The target is the DUF3846 domain-containing protein from Cnuibacter physcomitrellae.

Target sequence: MTSYLGVKIDAEGSIHIVEFAAEDVHDRLAALYRLIGCDVVETVDVHHGVTVWVDEEGLYRQDPNPMLTAVVRQSVPQQTPIHGAGVFLASTEDGDIASLSQDQALAVVQWWLHSSPTADLAAASFV

Starting binder sequence: MNANIFAINLGDGGKSKELLAEIERAIAAGAPRRKKDESDEAFLERARRQRERIEEIIARYQQ

Modelled complex:
């Protein structure tokens, strides 16, 4: 059983430090499905060995996430809009999911703090 | 690529662990989920205070 540190930006644009335990790839995917609220995921690579996991069908099933999109665009300026929640994790040399280091998690927090959140926060009244 | 201007550089993993733990507690204590019947202004003010608190925590560790 391995413990994983990640950072989630939820569908409302709020940030969360998350941890989950998993024994194998099935458990890791199940944790992502639960954290994101989906049944199929895809990735976007960002800086410093960090990868964000998102709903692969987010365009069709989820609302746009301006905050998450802004965070990713600091690394990928031409990134198309991302929908739904995202979970930031590290990748191994083999491309597998790995736990964020403390420094990587702090980098994601900084990216989130320095993103331009005003439109997303103003729109958050839909709850 | 300009992402490096947003990275935290503490130099020491011990400080990073302490900082992350403090941030995690601040997020848990003040998560800005919309309350029932809360006005937009009240919600946005709570969200602003949460971000401000996290920024203050980071600033202490970067001295």
């Amino acid at each position: 059983m391995t413990s994983y540190l990640g950072v989630k930006i939820d569908a409302e644009g709020s940030i969360h430090i998350v941890e989950f335990a998993a024994e194998d790839v099935h458990d890791r995917l199940a944790a992502l499905y639960r954290l994101i609220g989906c049944d199929v995921v895809e990735t976007v690579d960002v800086h410093h060995g960090v990868t964000v996991w998102v709903d692969e069908e987010g365009l069709y099933r989820q609302d746009p996430n301006p905050m998450l999109t802004a965070v990713v665009r600091q690394s990928v300026p031409q990134q198309t809009p991302i929908h739904g929640a995202g979970v930031f994790l590290a990748s191994t040399e083999d491309g597998d999911i790995a736990s964020l280091s403390q420094d990587q998690a702090l980098a994601v927090v900084q990216w989130w703090l320095h993103s331009s959140p005003t439109a997303d926060l103003a729109a958050a009244s839909f709850v | 690529m300009n992402a490096n201007i947003f990275a935290i550089n503490l130099g020491d993993g011990g400080k990073s662990k302490e900082l992350l733990a403090e941030i995690e507690r601040a997020i848990a204590a003040g998560a800005p989920r919309r309350k029932k019947d809360e006005s937009d202004e009240a919600f946005l003010e709570r969200a602003r205070r949460q971000r401000e608190r996290i920024e203050e925590i980071i600033a202490r560790y970067q001295q």

All structures and binding effects here are model predictions, and experiments might show something different.

## Design 1

Leu19Ala + Leu20Ser + Ile27Leu + Ile54Lys is predicted to impair binding relative to the starting binder, which remains the parent. Neither sequence docks in a reliable position, so contacts cannot explain the difference. The swaps trim two leucines and reshape an isoleucine in the binder's first helix, and put a charge in its second. The overall loss of hydrophobic surface may matter.

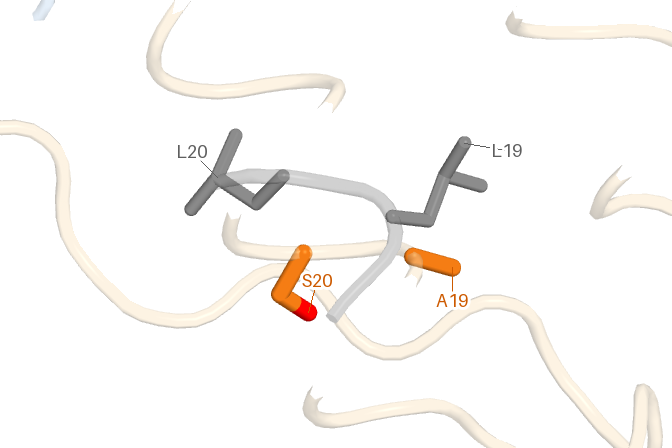
Leu20Ser and Leu19Ala, with no target residue near enough to draw; close-ups show old side chains in gray, new ones in orange and target residues in blue. In every panel, a dashed line is a polar contact in that particular model; the text goes by what most predictions agree on, which may be fewer bonds.

## Design 2

Ile27Tyr + Arg34Gln is also predicted to impair binding. It adds an aromatic ring to the first helix and removes a positive charge from the loop between the helices. Again there is no dependable placement before or after, and neither swap can be singled out.

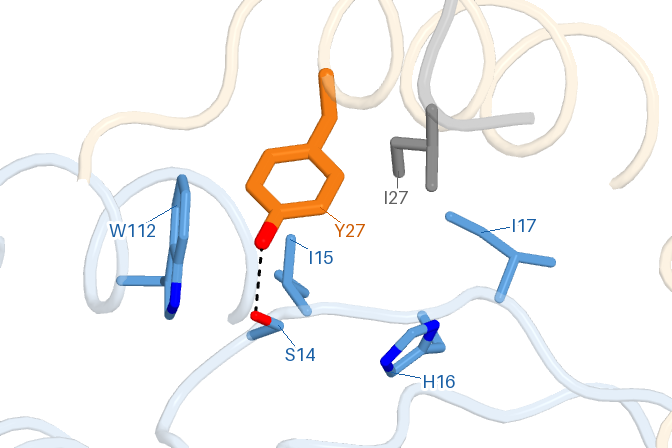
Ile27Tyr beside target Ile15, His16, Ile17 and Trp112.

## Design 3

Ala47Leu is predicted to improve binding and becomes the parent. The binder now takes a defined position, with Leu47 in its second helix resting against target Trp112. Leucine reaches farther than alanine and can cover part of the broad indole ring, which plausibly gives the complex a hydrophobic anchor.

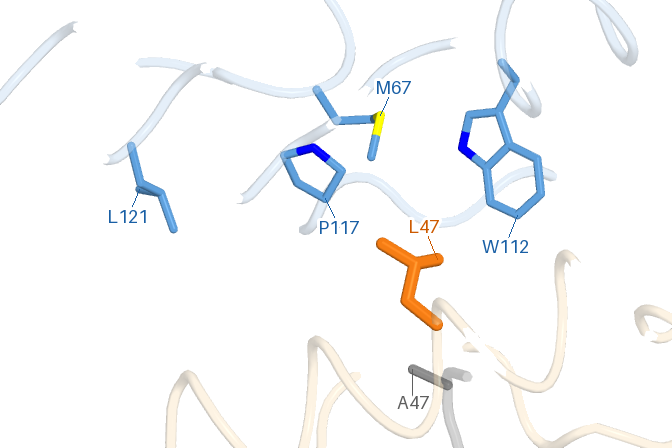
Ala47Leu with target Met67, Trp112, Pro117 and Leu121.

## Design 4

The single swap Pro32Asn is predicted to impair binding. In the parent's connecting loop, Pro32 lies against target His16 and makes a backbone hydrogen bond to target Ser14. With asparagine, the docking becomes uncertain. Proline restricts the backbone, so it may help hold the loop in a shape that meets this target strand.

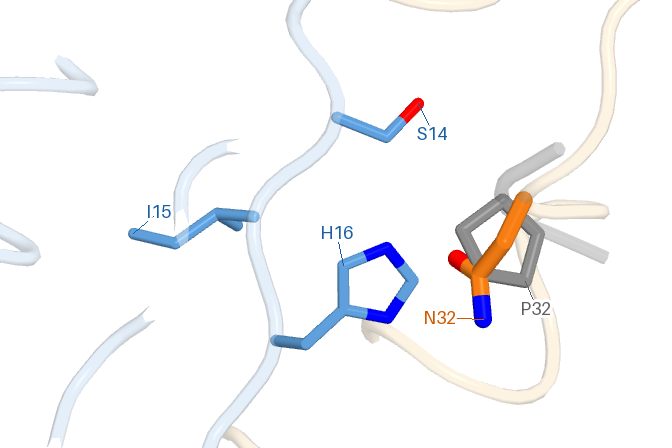
Pro32Asn near target Ser14, Ile15 and His16.

## Design 5

With Leu47Met, the change is predicted to impair binding. The parent's contact between Leu47 and target Trp112 gives way to an unsettled complex. Methionine is hydrophobic too, but unbranched and more flexible, which suggests that this site responds to shape as well as to nonpolar character.

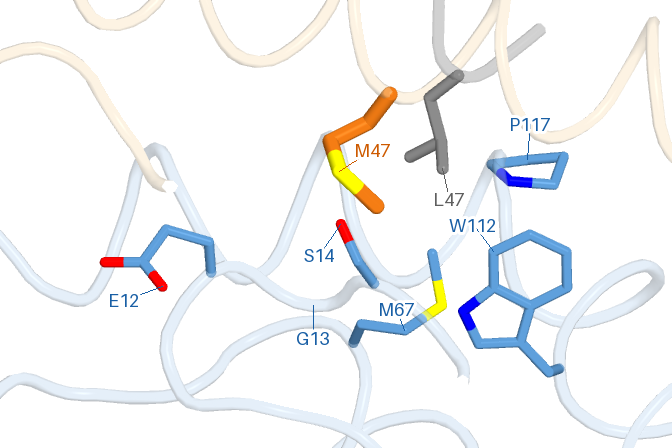
Leu47Met among target Ser14, Met67, Trp112 and Pro117.

## Design 6

Ser16Tyr + Ile58Leu is predicted to impair binding sharply. In the parent, Ser16 in the first helix hydrogen-bonds to target Asp103, while Ile58 in the second only grazes target Gln110 and Leu113. The variant has no reliable docking. A large ring may crowd the space that serine occupies, though the two swaps cannot be separated.

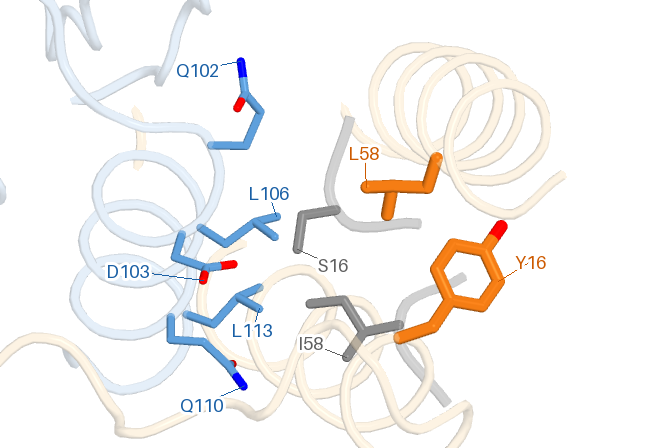
Ser16Tyr and Ile58Leu overlaid on the parent complex, with target Asp103, Leu106, Gln110 and Leu113.

## Design 7

Ile5Phe + Phe6Pro is predicted to leave binding about the same, so the parent stays. Both positions are in the binder's N-terminal loop. Ile5 contacts target His47, His48 and Trp111, whereas Phe5 contacts Val50, Ala107 and Trp111. Position 6 moves from target His114 to Trp111.

Elsewhere, binder Ile54 gains contact with target Trp112, but binder Ile27 loses target Ile17 and binder Pro32 loses target His16. The gains and losses may cancel, and the loop seems able to present nonpolar side chains in more than one arrangement.

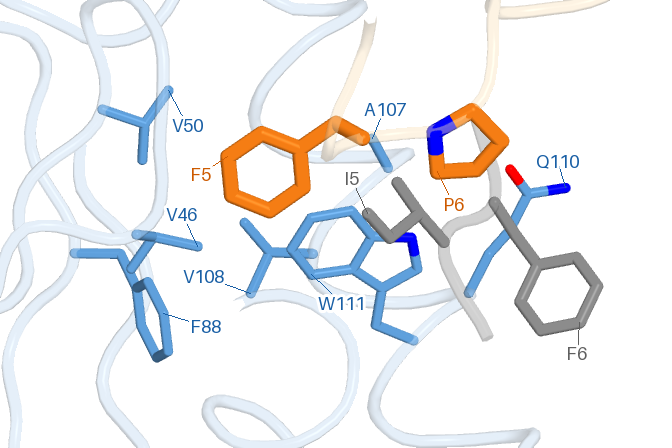
Ile5Phe and Phe6Pro, with the parent overlaid on the new complex, near target Val50, Ala107, Gln110 and Trp111.

## Design 8

On its own, Glu24Val is predicted to impair binding. Glu24 in the first helix leans on target Ile17, and valine leaves the binder without a defined position. A nonpolar side chain might seem a natural partner for isoleucine, so the contacts do not explain this result.

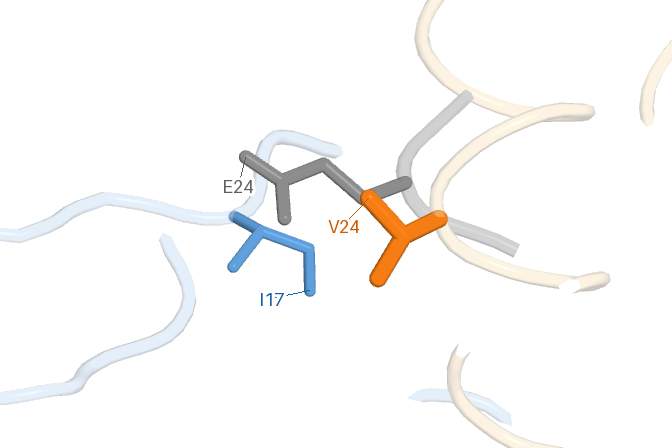
Glu24Val next to target Ile17.

## Design 9

The pair Ser16Ala + Ile54Leu is predicted to impair binding. Alanine removes the hydroxyl that the parent offers to target Asp103. Leucine moves the branch point of a second-helix side chain that sits against target Leu113. The resulting placement is unreliable, and either swap, or their combination, could be responsible.

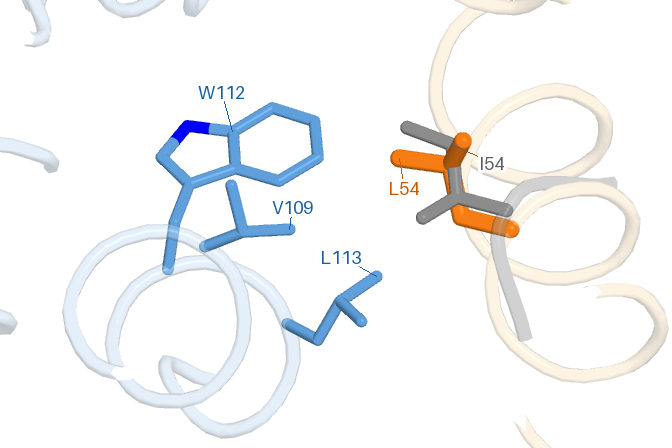
Ile54Leu facing target Val109, Trp112 and Leu113.

## Design 10

In the N-terminal loop, Asn4Leu + Phe6Tyr is predicted to impair binding. The parent's Asn4 brushes target Gln74, and its Phe6 rests on target His114. The swaps make the first position nonpolar and add a hydroxyl to the second. No trustworthy complex emerges to show which change matters.

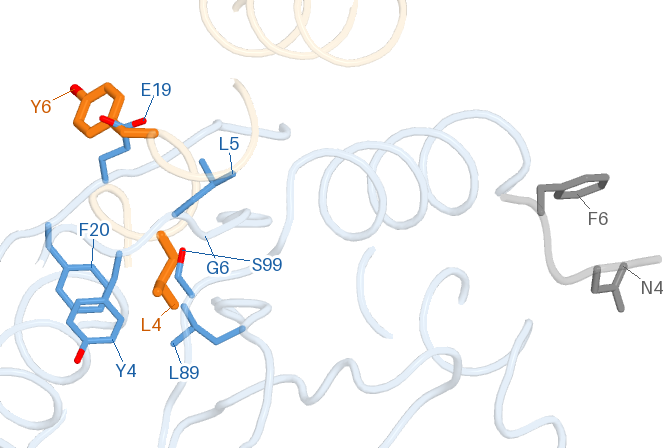
Phe6Tyr and Asn4Leu overlaid on the parent complex, with target Tyr4, Leu5, Phe20 and Leu89.

## Design 11

Ile27Phe + Arg33Ile is predicted to impair binding severely. Binder Ile27 fits against target Ile15 and Ile17, while Arg33 in the connecting loop has only a glancing contact with target Ser14. The variant loses its defined docking. A rigid ring may fit the two isoleucines poorly, but the loss of the loop's charge could also contribute.

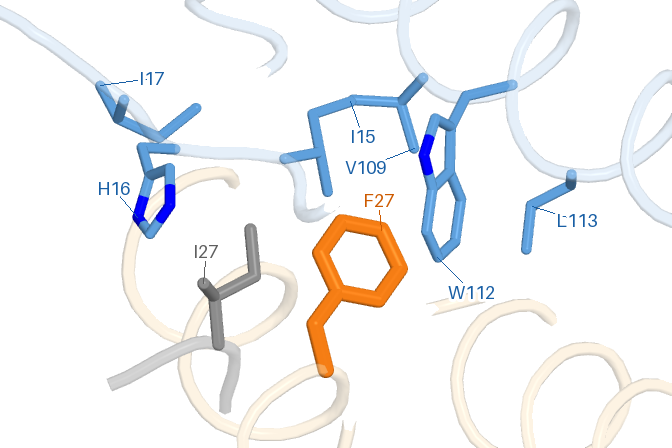
Ile27Phe near target Ile15, Ile17, Val109 and Leu113.

## Design 12

Phe6Ser alone is predicted to impair binding. It removes the ring that meets target His114, and the binder's position becomes uncertain. A small polar residue probably offers too little nonpolar surface here. The ring itself may be dispensable, since design 7 tolerates proline alongside another swap.

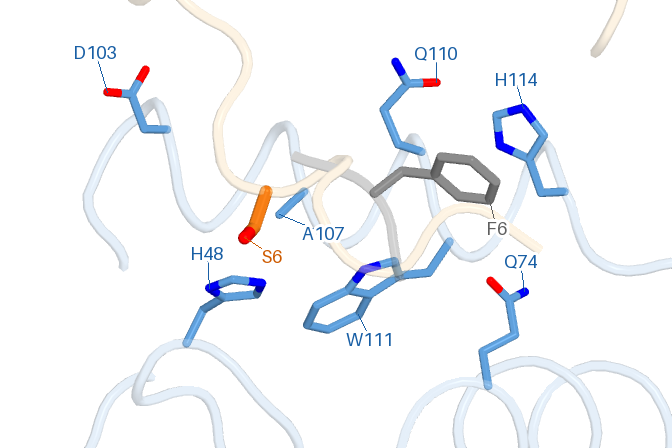
Phe6Ser overlaid on the parent complex, near target Gln110, Trp111 and His114.

## Design 13

Together, Ile27Met + Ile58Lys is predicted to impair binding by a wide margin. A flexible chain replaces the branched one against target Ile15 and Ile17, and a charge appears at the fringe near target Gln110 and Leu113. No reliable placement remains. Both positions also change in other sharply impaired designs, so the cause stays open.

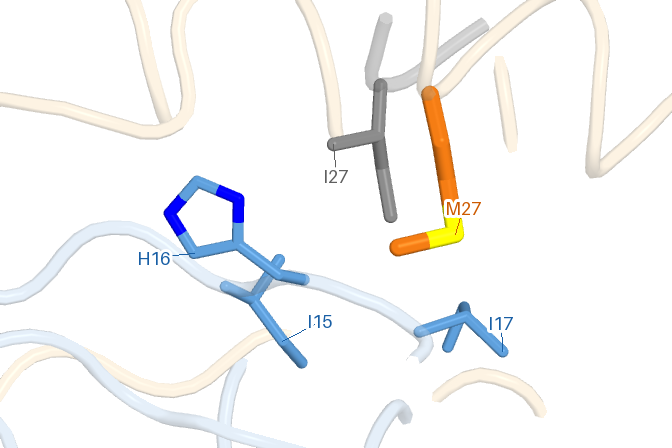
Ile27Met overlaid on the parent complex, beside target Ile15, His16 and Ile17.

## Design 14

Ile23Leu is predicted to impair binding. Ile23 in the first helix contacts target Val109, and with leucine the complex is no longer well defined. The two side chains have the same size and similar hydrophobicity, so the fit probably depends on where the branch lies.

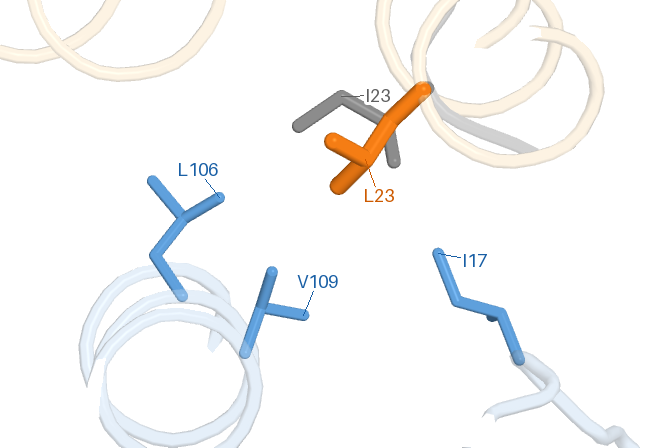
Ile23Leu with target Ile17, Leu106 and Val109.

## Design 15

Leu47Ile + Arg51Lys is predicted to improve binding, and both second-helix swaps pass into the new parent. Ile47 keeps target Trp112 and also reaches Gly13 and Met67. Like arginine, Lys51 lies along target Trp112 and Leu113 and hydrogen-bonds to the backbone of Leu113 and Ser115. It gives up the contact with target Pro117 and the backbone bond to Trp112. Lysine suits this spot because its carbon chain can cover nonpolar residues while its amine meets carbonyls near the end of a target helix.

Other contacts shift too. Binder Phe43 gains target Pro117, binder Arg46 bonds to the backbone of target Glu12, and binder Ile27 trades target Ile17 for His16. Binder Pro32 loses its contacts with target Ser14 and His16. The benefit may come from this reseating, and belongs to the pair.

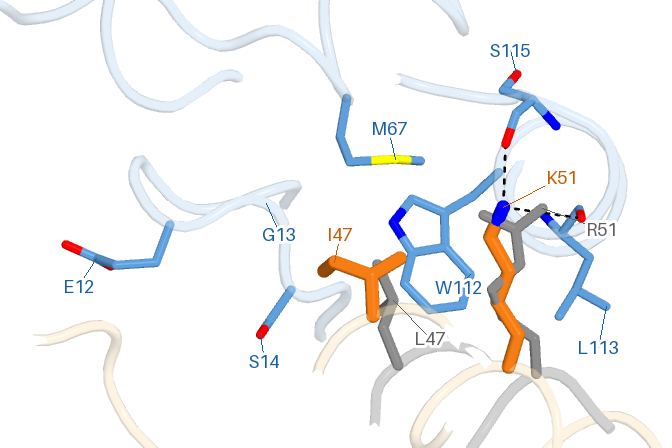
Arg51Lys and Leu47Ile with target Gly13, Met67, Trp112, Leu113 and Ser115.

## Design 16

Phe6Gln + Glu24Leu + Ile27Glu + Ile47Thr is predicted to impair binding heavily. In the current parent, Phe6 skims target Ala107, Gln110 and Trp111, and Glu24 meets target Ile17. Binder Ile27 contacts target Ile15 and His16, and binder Ile47 contacts target Gly13, Met67 and Trp112. The variant has no dependable position. Making both isoleucines polar plausibly undermines the hydrophobic interface, though no swap is isolated.

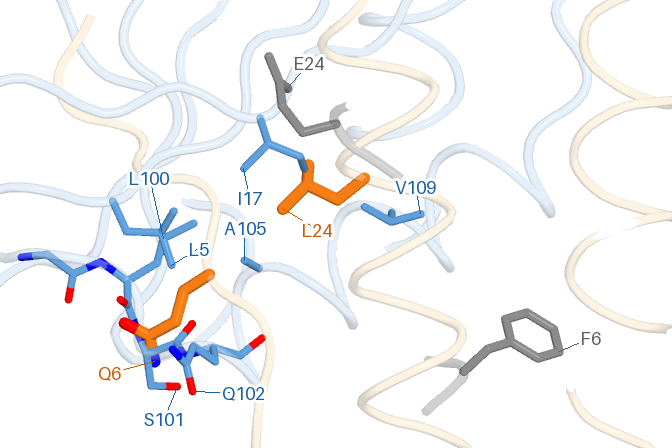
Phe6Gln and Glu24Leu overlaid on the parent complex, with target Leu5, Ile17, Gln102 and Ala105.

## Design 17

Ala3Lys + Ala7Glu + Asp40Glu + Ile54Met is predicted to impair binding greatly. The two loop alanines make no consistent target contact, and Asp40 in the second helix only brushes target Leu121. Binder Ile54 has the one firm contact, with target Leu113, making its replacement a reasonable suspect. The variant docks unreliably, however, and the new loop charges could also matter.

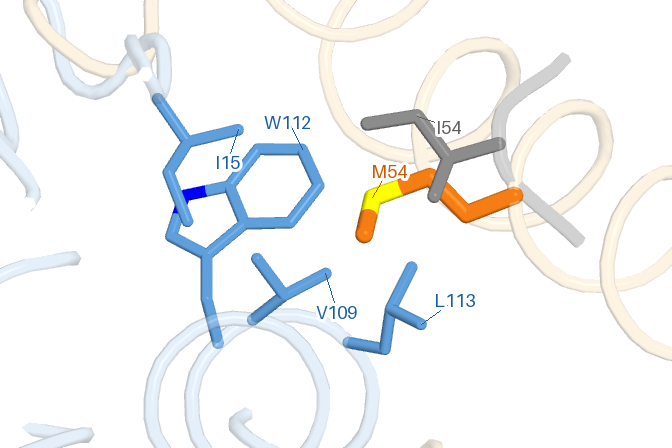
Ile54Met overlaid on the parent complex, near target Ile15, Val109, Trp112 and Leu113.

## Design 18

The combination Ile5Met + Phe43Trp is predicted to improve binding and becomes the parent. Ile5 rests on target Trp111, but Met5 finds no lasting partner in this complex. In the second helix, Phe43 contacts target Pro117 and Leu121, whereas Trp43 lies against target Glu12 and hydrogen-bonds to its backbone. The indole NH offers a donor that phenylalanine lacks, a plausible but unisolated source of the gain.

Binder Lys51 adds contact with target Met67 and a bond to the backbone of Trp112. Meanwhile, binder Arg46 loses its hydrogen bonds to target Glu12 and Ser14, and binder Ile47 leaves target Gly13.

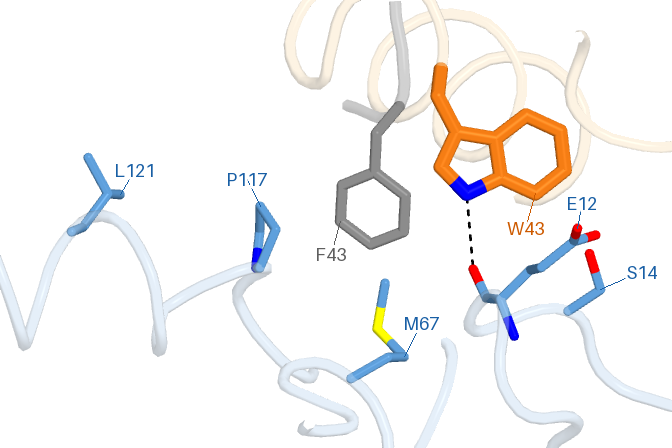
Phe43Trp with target Glu12, Ser14, Pro117 and Leu121.

## Design 19

Phe6Pro + Ser16Ala + Glu24Gly + Gln50Leu is predicted to improve binding, and all four swaps are kept. Three of them lighten contacts. Where Phe6 rests on target His114, Pro6 just grazes Gln110. Ala16 gives up the hydrogen bond to target Asp103 and only skirts Gln102, Asp103 and Leu106. Gly24 retains only a faint contact with target Ile17.

In the second helix, Leu50 keeps glutamine's contact with target Trp112 but presents a wholly nonpolar side chain to the ring. Binder Trp43 and Ile47 both gain target Ser14, and Ile47 registers renewed contact with Trp112. Better packing here may outweigh the losses, although no swap can take sole credit. The Ser16 hydrogen bond appears dispensable in this setting.

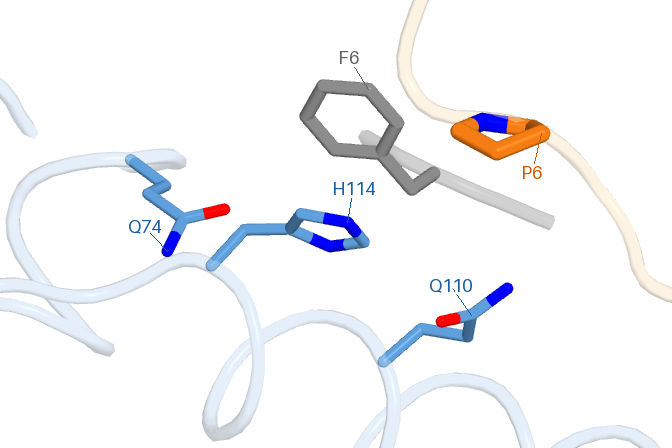
Phe6Pro near target Gln74, Gln110 and His114.

## The resulting binder

Design 19 is the best overall and is predicted to bind far better than the start, with a confidently modelled interface. It carries Ile5Met + Phe6Pro + Ser16Ala + Glu24Gly + Phe43Trp + Ala47Ile + Gln50Leu + Arg51Lys.

Final binder sequence: MNANMPAINLGDGGKAKELLAEIGRAIAAGAPRRKKDESDEAWLERIRRLKERIEEIIARYQQ

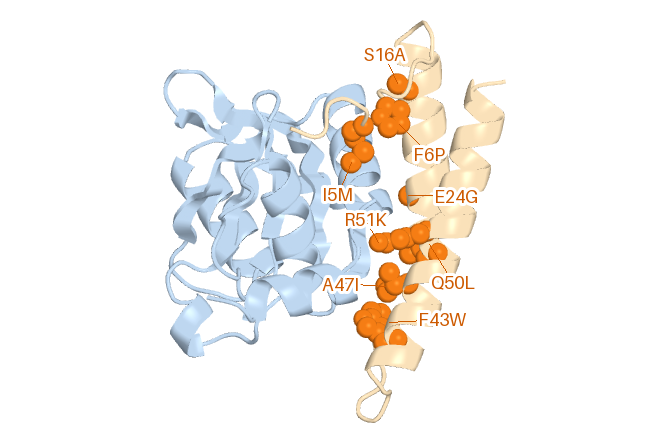
The whole final complex, with the target in pale blue, the binder in pale orange and side chains that differ from the start as orange spheres.

## What the target wants

The predictions favor branched hydrophobic side chains around target Trp112 and Leu113. Binder Ile47 and Leu50 cover the tryptophan, while Ile54 and the stem of Glu55 meet the leucine. Binder Lys51 spans both and reaches target Met67, with its amine suited to the backbone of Trp112 and Ser115. Nearby, the predictions favor an aromatic hydrogen-bond donor at binder position 43 for the backbone of target Glu12, whose side chain forms a salt bridge with binder Arg34.

The first helix supplies another aliphatic surface. Binder Leu20 sits among target Leu5, Ile17, Gln102, Ala105 and Leu106, binder Leu19 adds to the cover of Leu106, and binder Ile27 meets target Ile15 and Ile17. In the final model, the N-terminal loop also places Met5 on target Trp111 and Ile8 on target Leu106 and Gln110. Small residues are accommodated at binder positions 16 and 24.

The clearest things to avoid are the single swaps predicted to impair binding in their parent: Phe6Ser, Ile23Leu, Glu24Val, Pro32Asn and Leu47Met. The predictions also favor keeping Ile27, Ile54 and Ile58, although these are only ever replaced alongside other swaps. Even a conservative hydrophobic swap can be costly against this target, so side-chain shape deserves as much attention as polarity.